# Substitutions at the interface of a minibinder and a MIP18 family-like protein

The target was a MIP18 family-like domain-containing protein from Halobacteriales.

Target sequence: MNESLDETDVEEAIQNVTHPEIDATLYDLEMINSVSVENDDVEIDVAIPMMGIPPAVKQILRDRLATALEGLVDDPTIEFVQMSDQQRQRFFEMEEENWSGGLEGETSSDSSAPF

Starting binder sequence: SEERERMIRAMAQEAARRIARGSPPRFLRYFLVSVTERGFERFLELAREAVRELRPPPSRIRQFIRFLRIMRRHYRGAQRRMLSQLIAMLERLL

Predicted complex (target, then binder):
Amino acid sequence: MNESLDETDVEEAIQNVTHPEIDATLYDLEMINSVSVENDDVEIDVAIPMMGIPPAVKQILRDRLATALEGLVDDPTIEFVQMSDQQRQRFFEMEEENWSGGLEGETSSDSSAPF
Amino acid sequence: SEERERMIRAMAQEAARRIARGSPPRFLRYFLVSVTERGFERFLELAREAVRELRPPPSRIRQFIRFLRIMRRHYRGAQRRMLSQLIAMLERLL
Repeated sequence: MNESLDETDVEEAIQNVTHPEIDATLYDLEMINSVSVENDDVEIDVAIPMMGIPPAVKQILRDRLATALEGLVDDPTIEFVQMSDQQRQRFFEMEEENWSGGLEGETSSDSSAPF
Repeated sequence: SEERERMIRAMAQEAARRIARGSPPRFLRYFLVSVTERGFERFLELAREAVRELRPPPSRIRQFIRFLRIMRRHYRGAQRRMLSQLIAMLERLL
């Protein structure tokens, strides 16, 4: 019985959301710092390696999280926060191993493609 | 700030690690957007020291320079100048 929204409901809905340029979930990239729900208001803190990431990446992250929450939350609040040093190191390790984005990454045949 | 300095040091270490491993400099897509030219000069100082400490083969440095030249085509203004400075610093290590 789903009487009201809680953090677990939100976490389950977003658990498979992936990064636009990295073939990994936001959870695997340590990008989900917290999910909070109060009176059906949802706030998700998304950790990023530094505050100046490309605006297009921020917008795609917002859009993917919002899409994953359709039917649960109409207007989730997405806050970007800076990663700790340990989170950043893990993020770059995952990015290095799982890069899939950009024009150079559109084909699966050449992982050494220029960017 | 102390937090900014820590982040710059982390990025310099990441650059050196990527050079040594033969990996492309994709992390710079994030860093170049956020850093000032003065902060990038600090990054260059720290990256030079980190590369000297790791002593990567010259072929790894040349490979990273090739990646940077490709990346640079996509930037203008300050970010393009920053990439040119990084290339020049690495060329001096050869």

All structures and effects described here came from computational assessment of the interface, and none was measured in an experiment.

## Helices 1 and 2 against the helical face of the target

The first variant, A10K in binder helix 1, left predicted affinity essentially unchanged. Ala10 had made no consistent contact, whereas the lysine rested against target Asp85. A salt bridge appeared elsewhere and helix 2 lost some packing, so gains and losses may have cancelled. The starting sequence remained the working design.

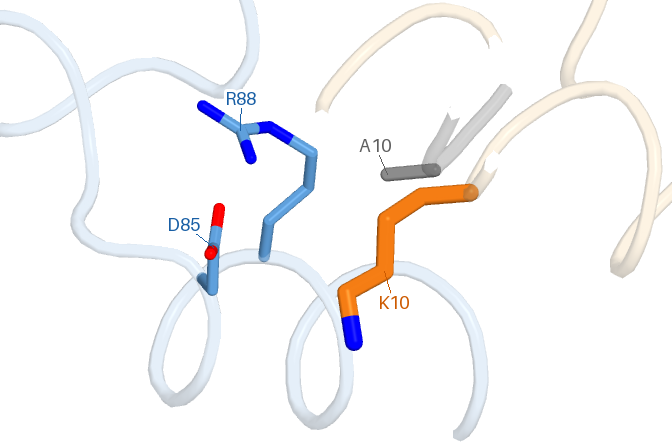
A10K beside target Asp85 and Arg88, with the old side chain in gray, the new one in orange and target residues in blue. Throughout, dashed lines are the polar contacts of just the one model drawn; the text follows the consensus of the predictions, so the two can differ.

Y30H, in helix 2, was predicted neither to strengthen nor to weaken binding and was not kept. The tyrosine had touched target Pro49, Met50, Ile53, Pro54, Phe91 and Phe92. The smaller histidine ring retained Pro49, Met50 and Ile53 and added a hydrogen bond to target Glu95, which perhaps compensated for the lost packing.

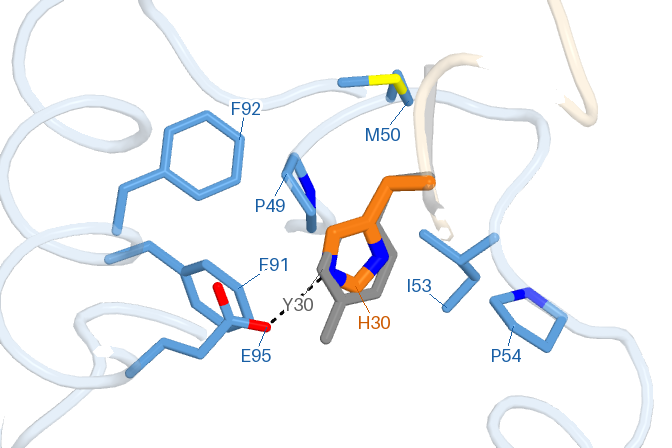
Y30H among target Pro49, Met50, Ile53, Pro54, Phe91, Phe92 and Glu95.

With R18A in helix 1, predicted affinity fell. The arginine had formed a salt bridge with target Glu95 and a hydrogen bond to the backbone of target Phe92, neither of which a methyl group can supply. The variant could not be placed reliably on the target, so its own contacts were uncertain.

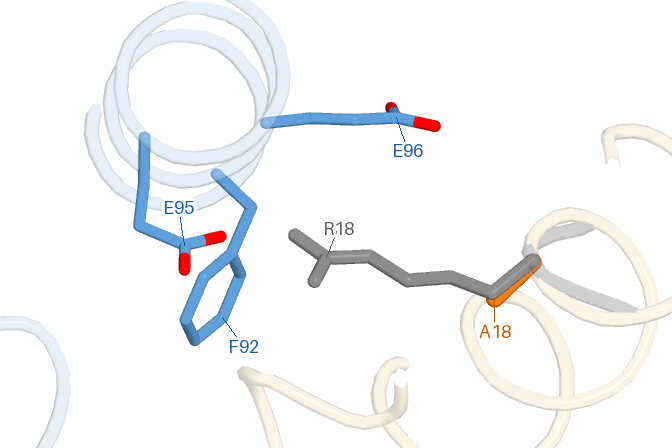
R18A laid onto the earlier design's pose, with target Phe92, Glu95 and Glu96.

A10Q was predicted to strengthen binding greatly and entered the working design. Where alanine had lacked a steady partner, glutamine hydrogen-bonded to the backbone of target Asp85 and to target Arg88, against which it also packed. An amide can both donate and accept hydrogen bonds, which may explain why it achieved what lysine, only a donor, had not.

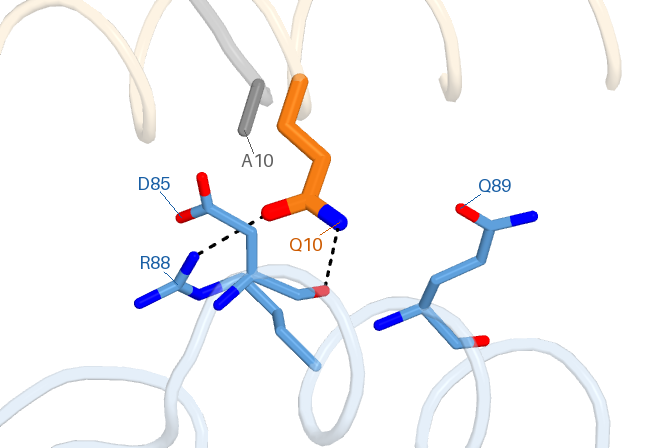
A10Q with target Asp85, Arg88 and Gln89.

R6K, one turn earlier in helix 1, was predicted to destabilize the complex. The salt bridge from binder Arg6 to target Asp85 gave way to a glancing contact. Because the charge was conserved, the reach and broad guanidinium group of arginine probably mattered, and Arg6 stayed.

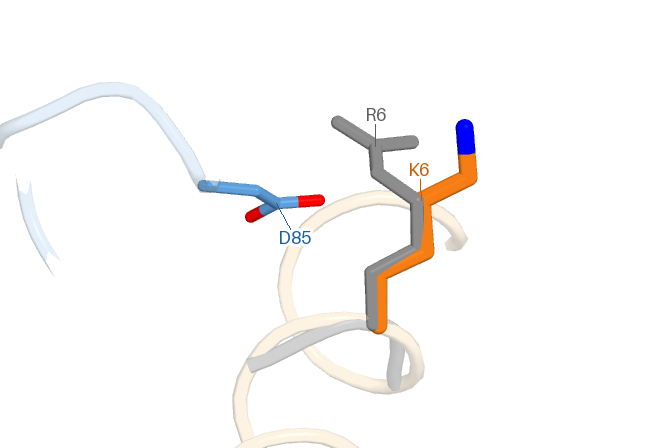
R6K opposite target Asp85.

## Helix 4 and the central contacts of helices 1 and 2

Predicted affinity rose with F67D in helix 4, and the substitution was carried forward alongside A10Q. The phenylalanine had only grazed target Glu104, and the aspartate had no lasting partner. The benefit may have been indirect, since new salt bridges joined binder Arg18 to target Glu96 and binder Arg29 to target Glu95, although binder Met11 and Tyr30 lost some packing.

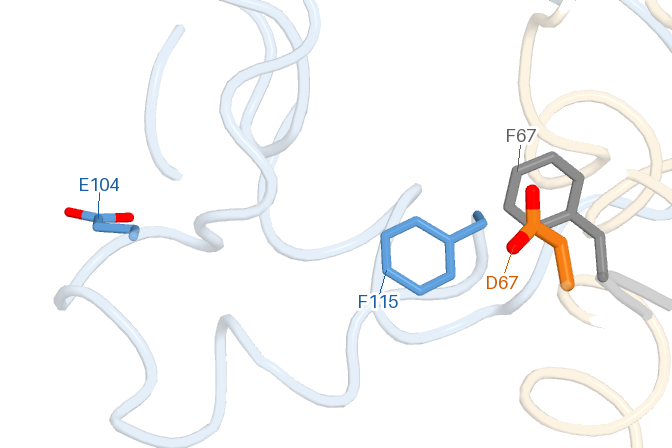
F67D with target Glu104 and Phe115.

R29W, in helix 2, was predicted to weaken binding. Arg29 had paired with target Glu21 and Glu95 while lying against target Trp99, but tryptophan merely rested on Glu21. A new hydrogen bond from binder Tyr30 to target His19 apparently could not repay the loss of positive charge between acidic residues.

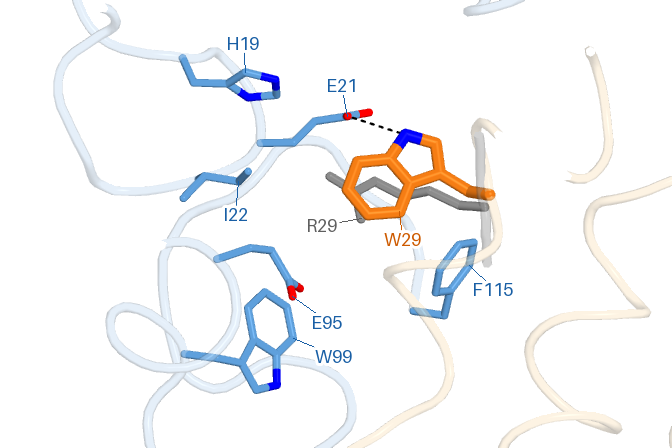
R29W near target His19, Glu21, Glu95 and Trp99.

F31E, also in helix 2, caused a steep fall in predicted affinity. The phenyl ring had lain against target Met50, and the variant had no dependable modelled position. A carboxylate is costly to remove from water and was probably a poor partner for the nonpolar methionine.

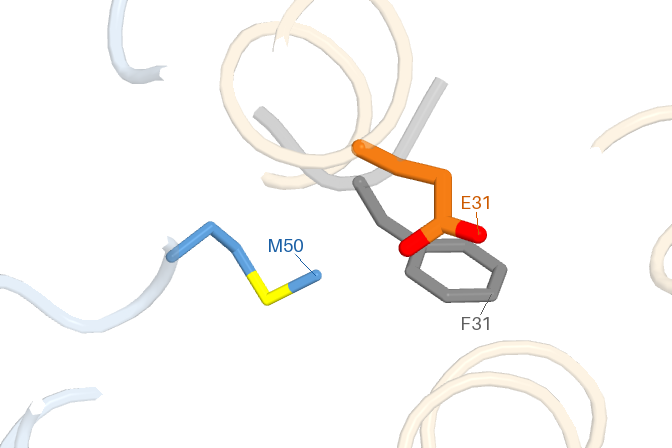
F31E beside target Met50.

Back in helix 1, Q10L was predicted to destabilize the complex severely. Leucine touched target Asp85, Arg88, Gln89 and Phe92 but could not reproduce the hydrogen bonds of glutamine. Taken with the alanine and lysine results, this suggested that position 10 depended on specific polar bonds more than on breadth of contact.

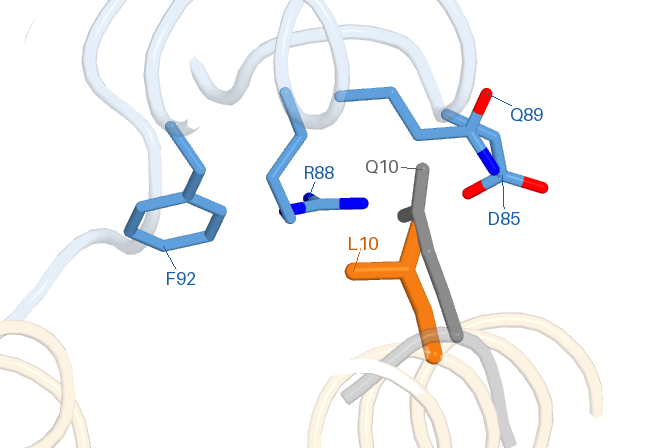
Q10L among target Asp85, Arg88, Gln89 and Phe92.

H74R in helix 4 made no appreciable difference to predicted binding, and histidine was retained. Its hydrogen bond to the backbone of target Ser112 was exchanged for faint contacts with target Ser109 and Asp110. These residues lie near the target's C terminus, and the bond there seemed to contribute little.

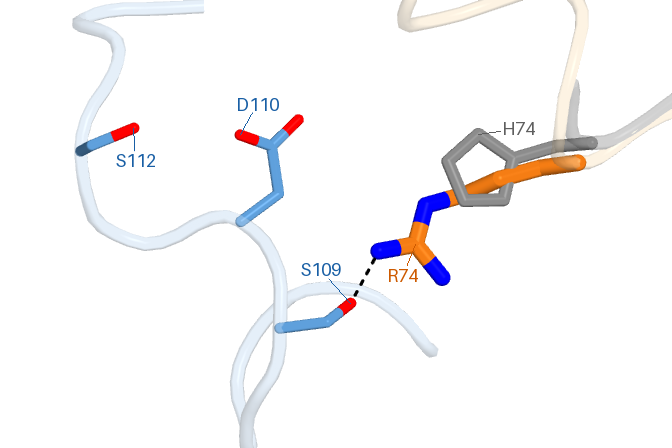
H74R with target Ser109, Asp110 and Ser112.

## Helix 2 and the acidic patch of the target

Y30L was predicted to weaken binding markedly. Leucine still met target Pro49, Met50 and Ile53 and reached Phe115, but it lost the tyrosine's contact with target Pro54 and its hydrogen bond to target Glu21. The binder also shifted, and its Arg29 parted from target Glu95. Since histidine had been tolerated earlier, a flat ring with a polar group seemed to suit this site.

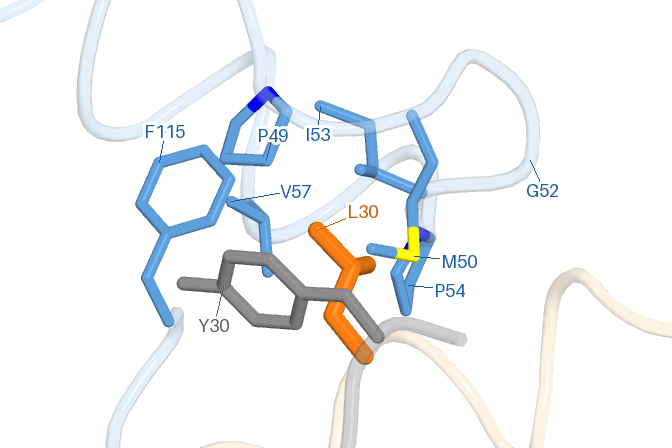
Y30L with target Pro49, Met50, Ile53, Pro54 and Phe115.

R29H lowered predicted affinity. Histidine, shorter than arginine and mostly uncharged, lay against target Phe115 and made neither of the salt bridges to target Glu21 and Glu95. As with tryptophan, a ring appeared to be no replacement for a long, positively charged side chain.

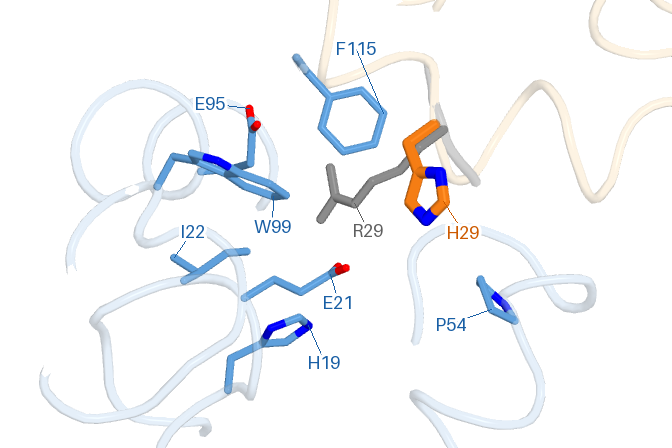
R29H near target Glu21, Glu95, Trp99 and Phe115.

Y30W was predicted to destabilize the complex, so the working design kept its tyrosine. The larger ring reached target Val57, Pro114 and Phe115 but gave up target Pro49 and the hydrogen bond to Glu21. The penalty was smaller than for leucine, consistent with a site that favored aromatic rings but was sensitive to their size and the placement of their polar groups.

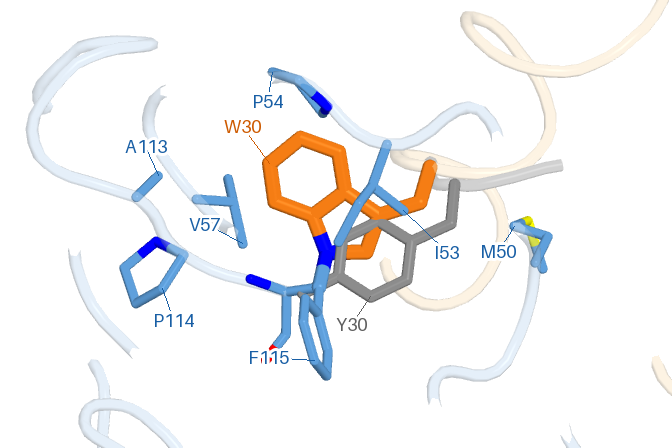
Y30W among target Met50, Ile53, Pro54, Val57, Pro114 and Phe115.

R26S, at the start of helix 2, raised predicted affinity and joined A10Q + F67D in the working design. Serine replaced the salt bridge to target Glu95 with a hydrogen bond, preserved the contact with target Trp99 and added one with Phe115. Binder Arg29 lost its own bridge to Glu95 but settled against target Glu21 and Pro54. The smaller side chain may have allowed a closer fit that outweighed the polar bonds lost.

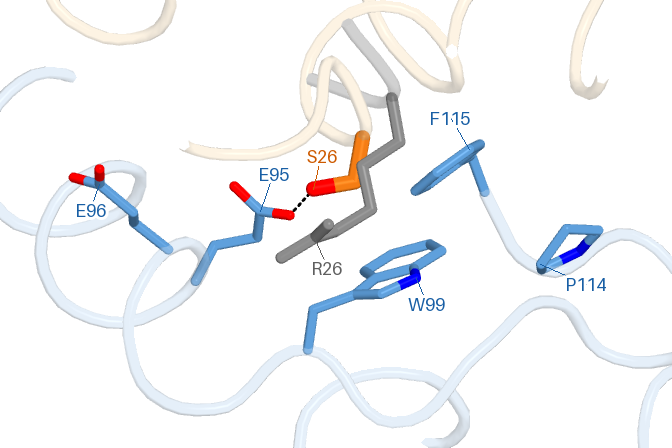
R26S with target Glu95, Trp99 and Phe115.

E14I in helix 1 left the predicted stability of the complex about the same and was not adopted. Glu14 had sat close to the like-charged target Glu96, whereas isoleucine packed against target Phe92. Removing a repulsion might have been expected to help, but binder Met11 and Arg29 lost some packing, possibly offsetting any gain.

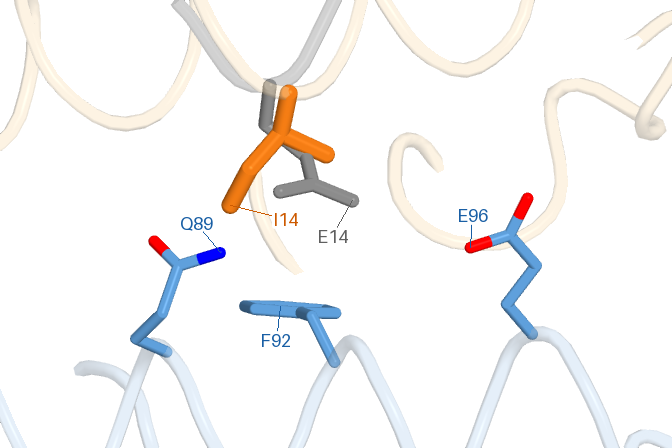
E14I beside target Gln89, Phe92 and Glu96.

## The Gly52 loop and C-terminal tail of the target

Predicted affinity fell with V33I in helix 2. Valine had touched only target Gly52, and isoleucine extended this contact to Ile53 and Pro54. At the same time, binder Pro24, Pro25 and Ser26 all lost touch with target Phe115, suggesting that added bulk here disturbed the fit at the start of the helix.

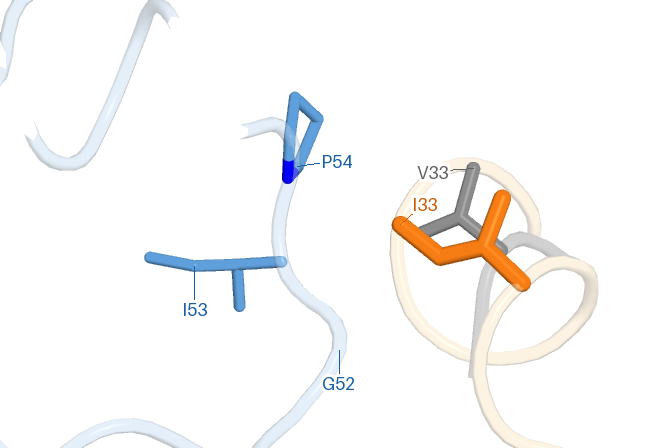
V33I against target Gly52, Ile53 and Pro54.

S34T, at the neighboring position, was predicted to weaken binding. Serine and threonine both lay against target Met50 and Gly52, so the local contacts did not explain the result. Farther away, binder residues 24 to 26 again separated from target Phe115, while binder Pro25, Asp67 and Ile70 met target Leu103.

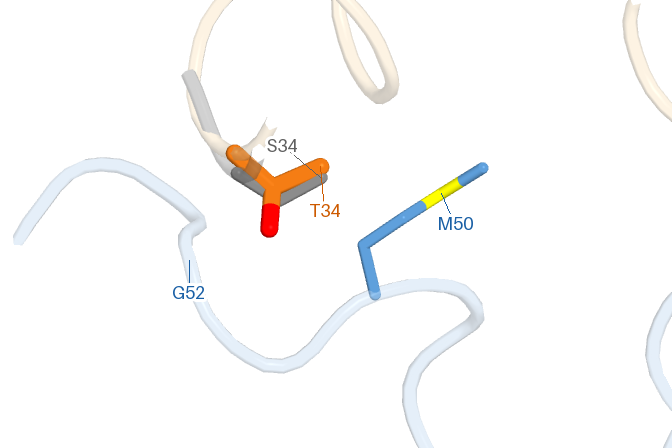
S34T with target Met50 and Gly52.

P24D, in the loop between helices 1 and 2, sharply reduced predicted affinity. Proline had rested on target Phe115, and no trustworthy arrangement of the complex emerged with aspartate. The substitution may have both removed a nonpolar contact and loosened the loop that positioned helix 2.

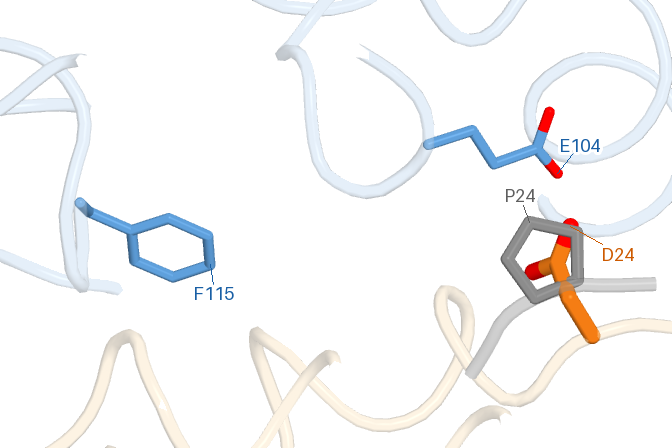
P24D with target Glu104 and Phe115.

V33P was predicted to stabilize the complex and was kept. Proline lay against target Pro54, whereas valine had met Gly52. Binder Tyr30 exchanged Pro54 for target His19 and Ile22, and binder Glu3 regained a hydrogen bond to target Gln82. Proline usually disrupts helices, but here its compact ring or a local backbone adjustment may have improved the seating of helix 2 in a way that isoleucine had not.

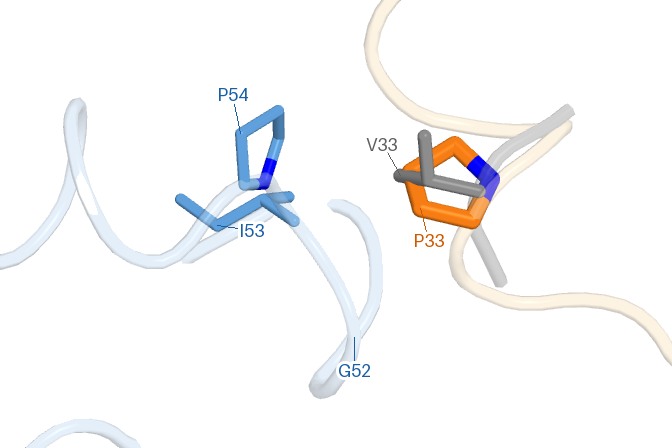
V33P beside target Gly52, Ile53 and Pro54.

## The interface as a whole

The best design overall carried A10Q + R26S + V33P + F67D. It was predicted to bind far more strongly than the starting sequence, and its interface was modelled with confidence.

Final binder sequence: SEERERMIRQMAQEAARRIARGSPPSFLRYFLPSVTERGFERFLELAREAVRELRPPPSRIRQFIRDLRIMRRHYRGAQRRMLSQLIAMLERLL

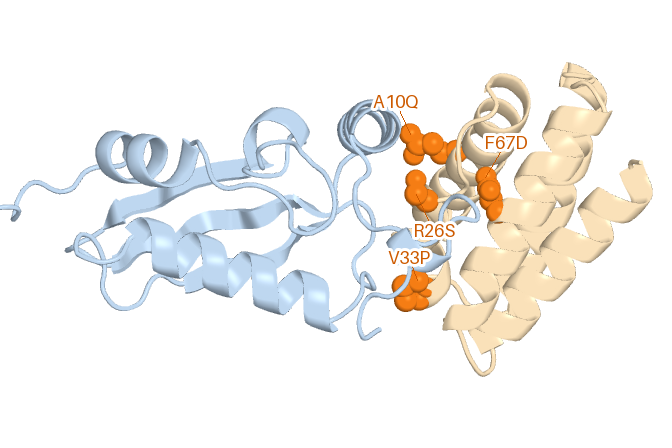
The final complex, with the target in pale blue, the binder in pale orange and side chains that differ from the start as orange spheres.

Along binder helix 1, the predictions favored well-matched polar side chains: Arg6 for target Asp85, Gln10 for target Arg88 and the Asp85 backbone, and Arg18 for target Glu95 and Glu96. Beside them, binder Met7, Met11, Phe27 and Phe31 covered the nonpolar target residues Met50 and Phe92, although only Phe31 was varied.

In and around helix 2, they favored proline at 24, a small polar serine at 26, arginine at 29 facing target Glu21, a moderately sized polar aromatic ring at 30, and compact proline and serine at 33 and 34. In helix 4, aspartate was preferred to phenylalanine at 67, apparently for indirect reasons.

The predictions argued against shortening the arginines at 6 and 18, putting rings at 29, placing acids at 24 or 31, and adding bulk at 33 or 34. They also disfavored trading the hydrogen bonds at 10 and 30 for nonpolar packing, even when the new side chain touched more of the target.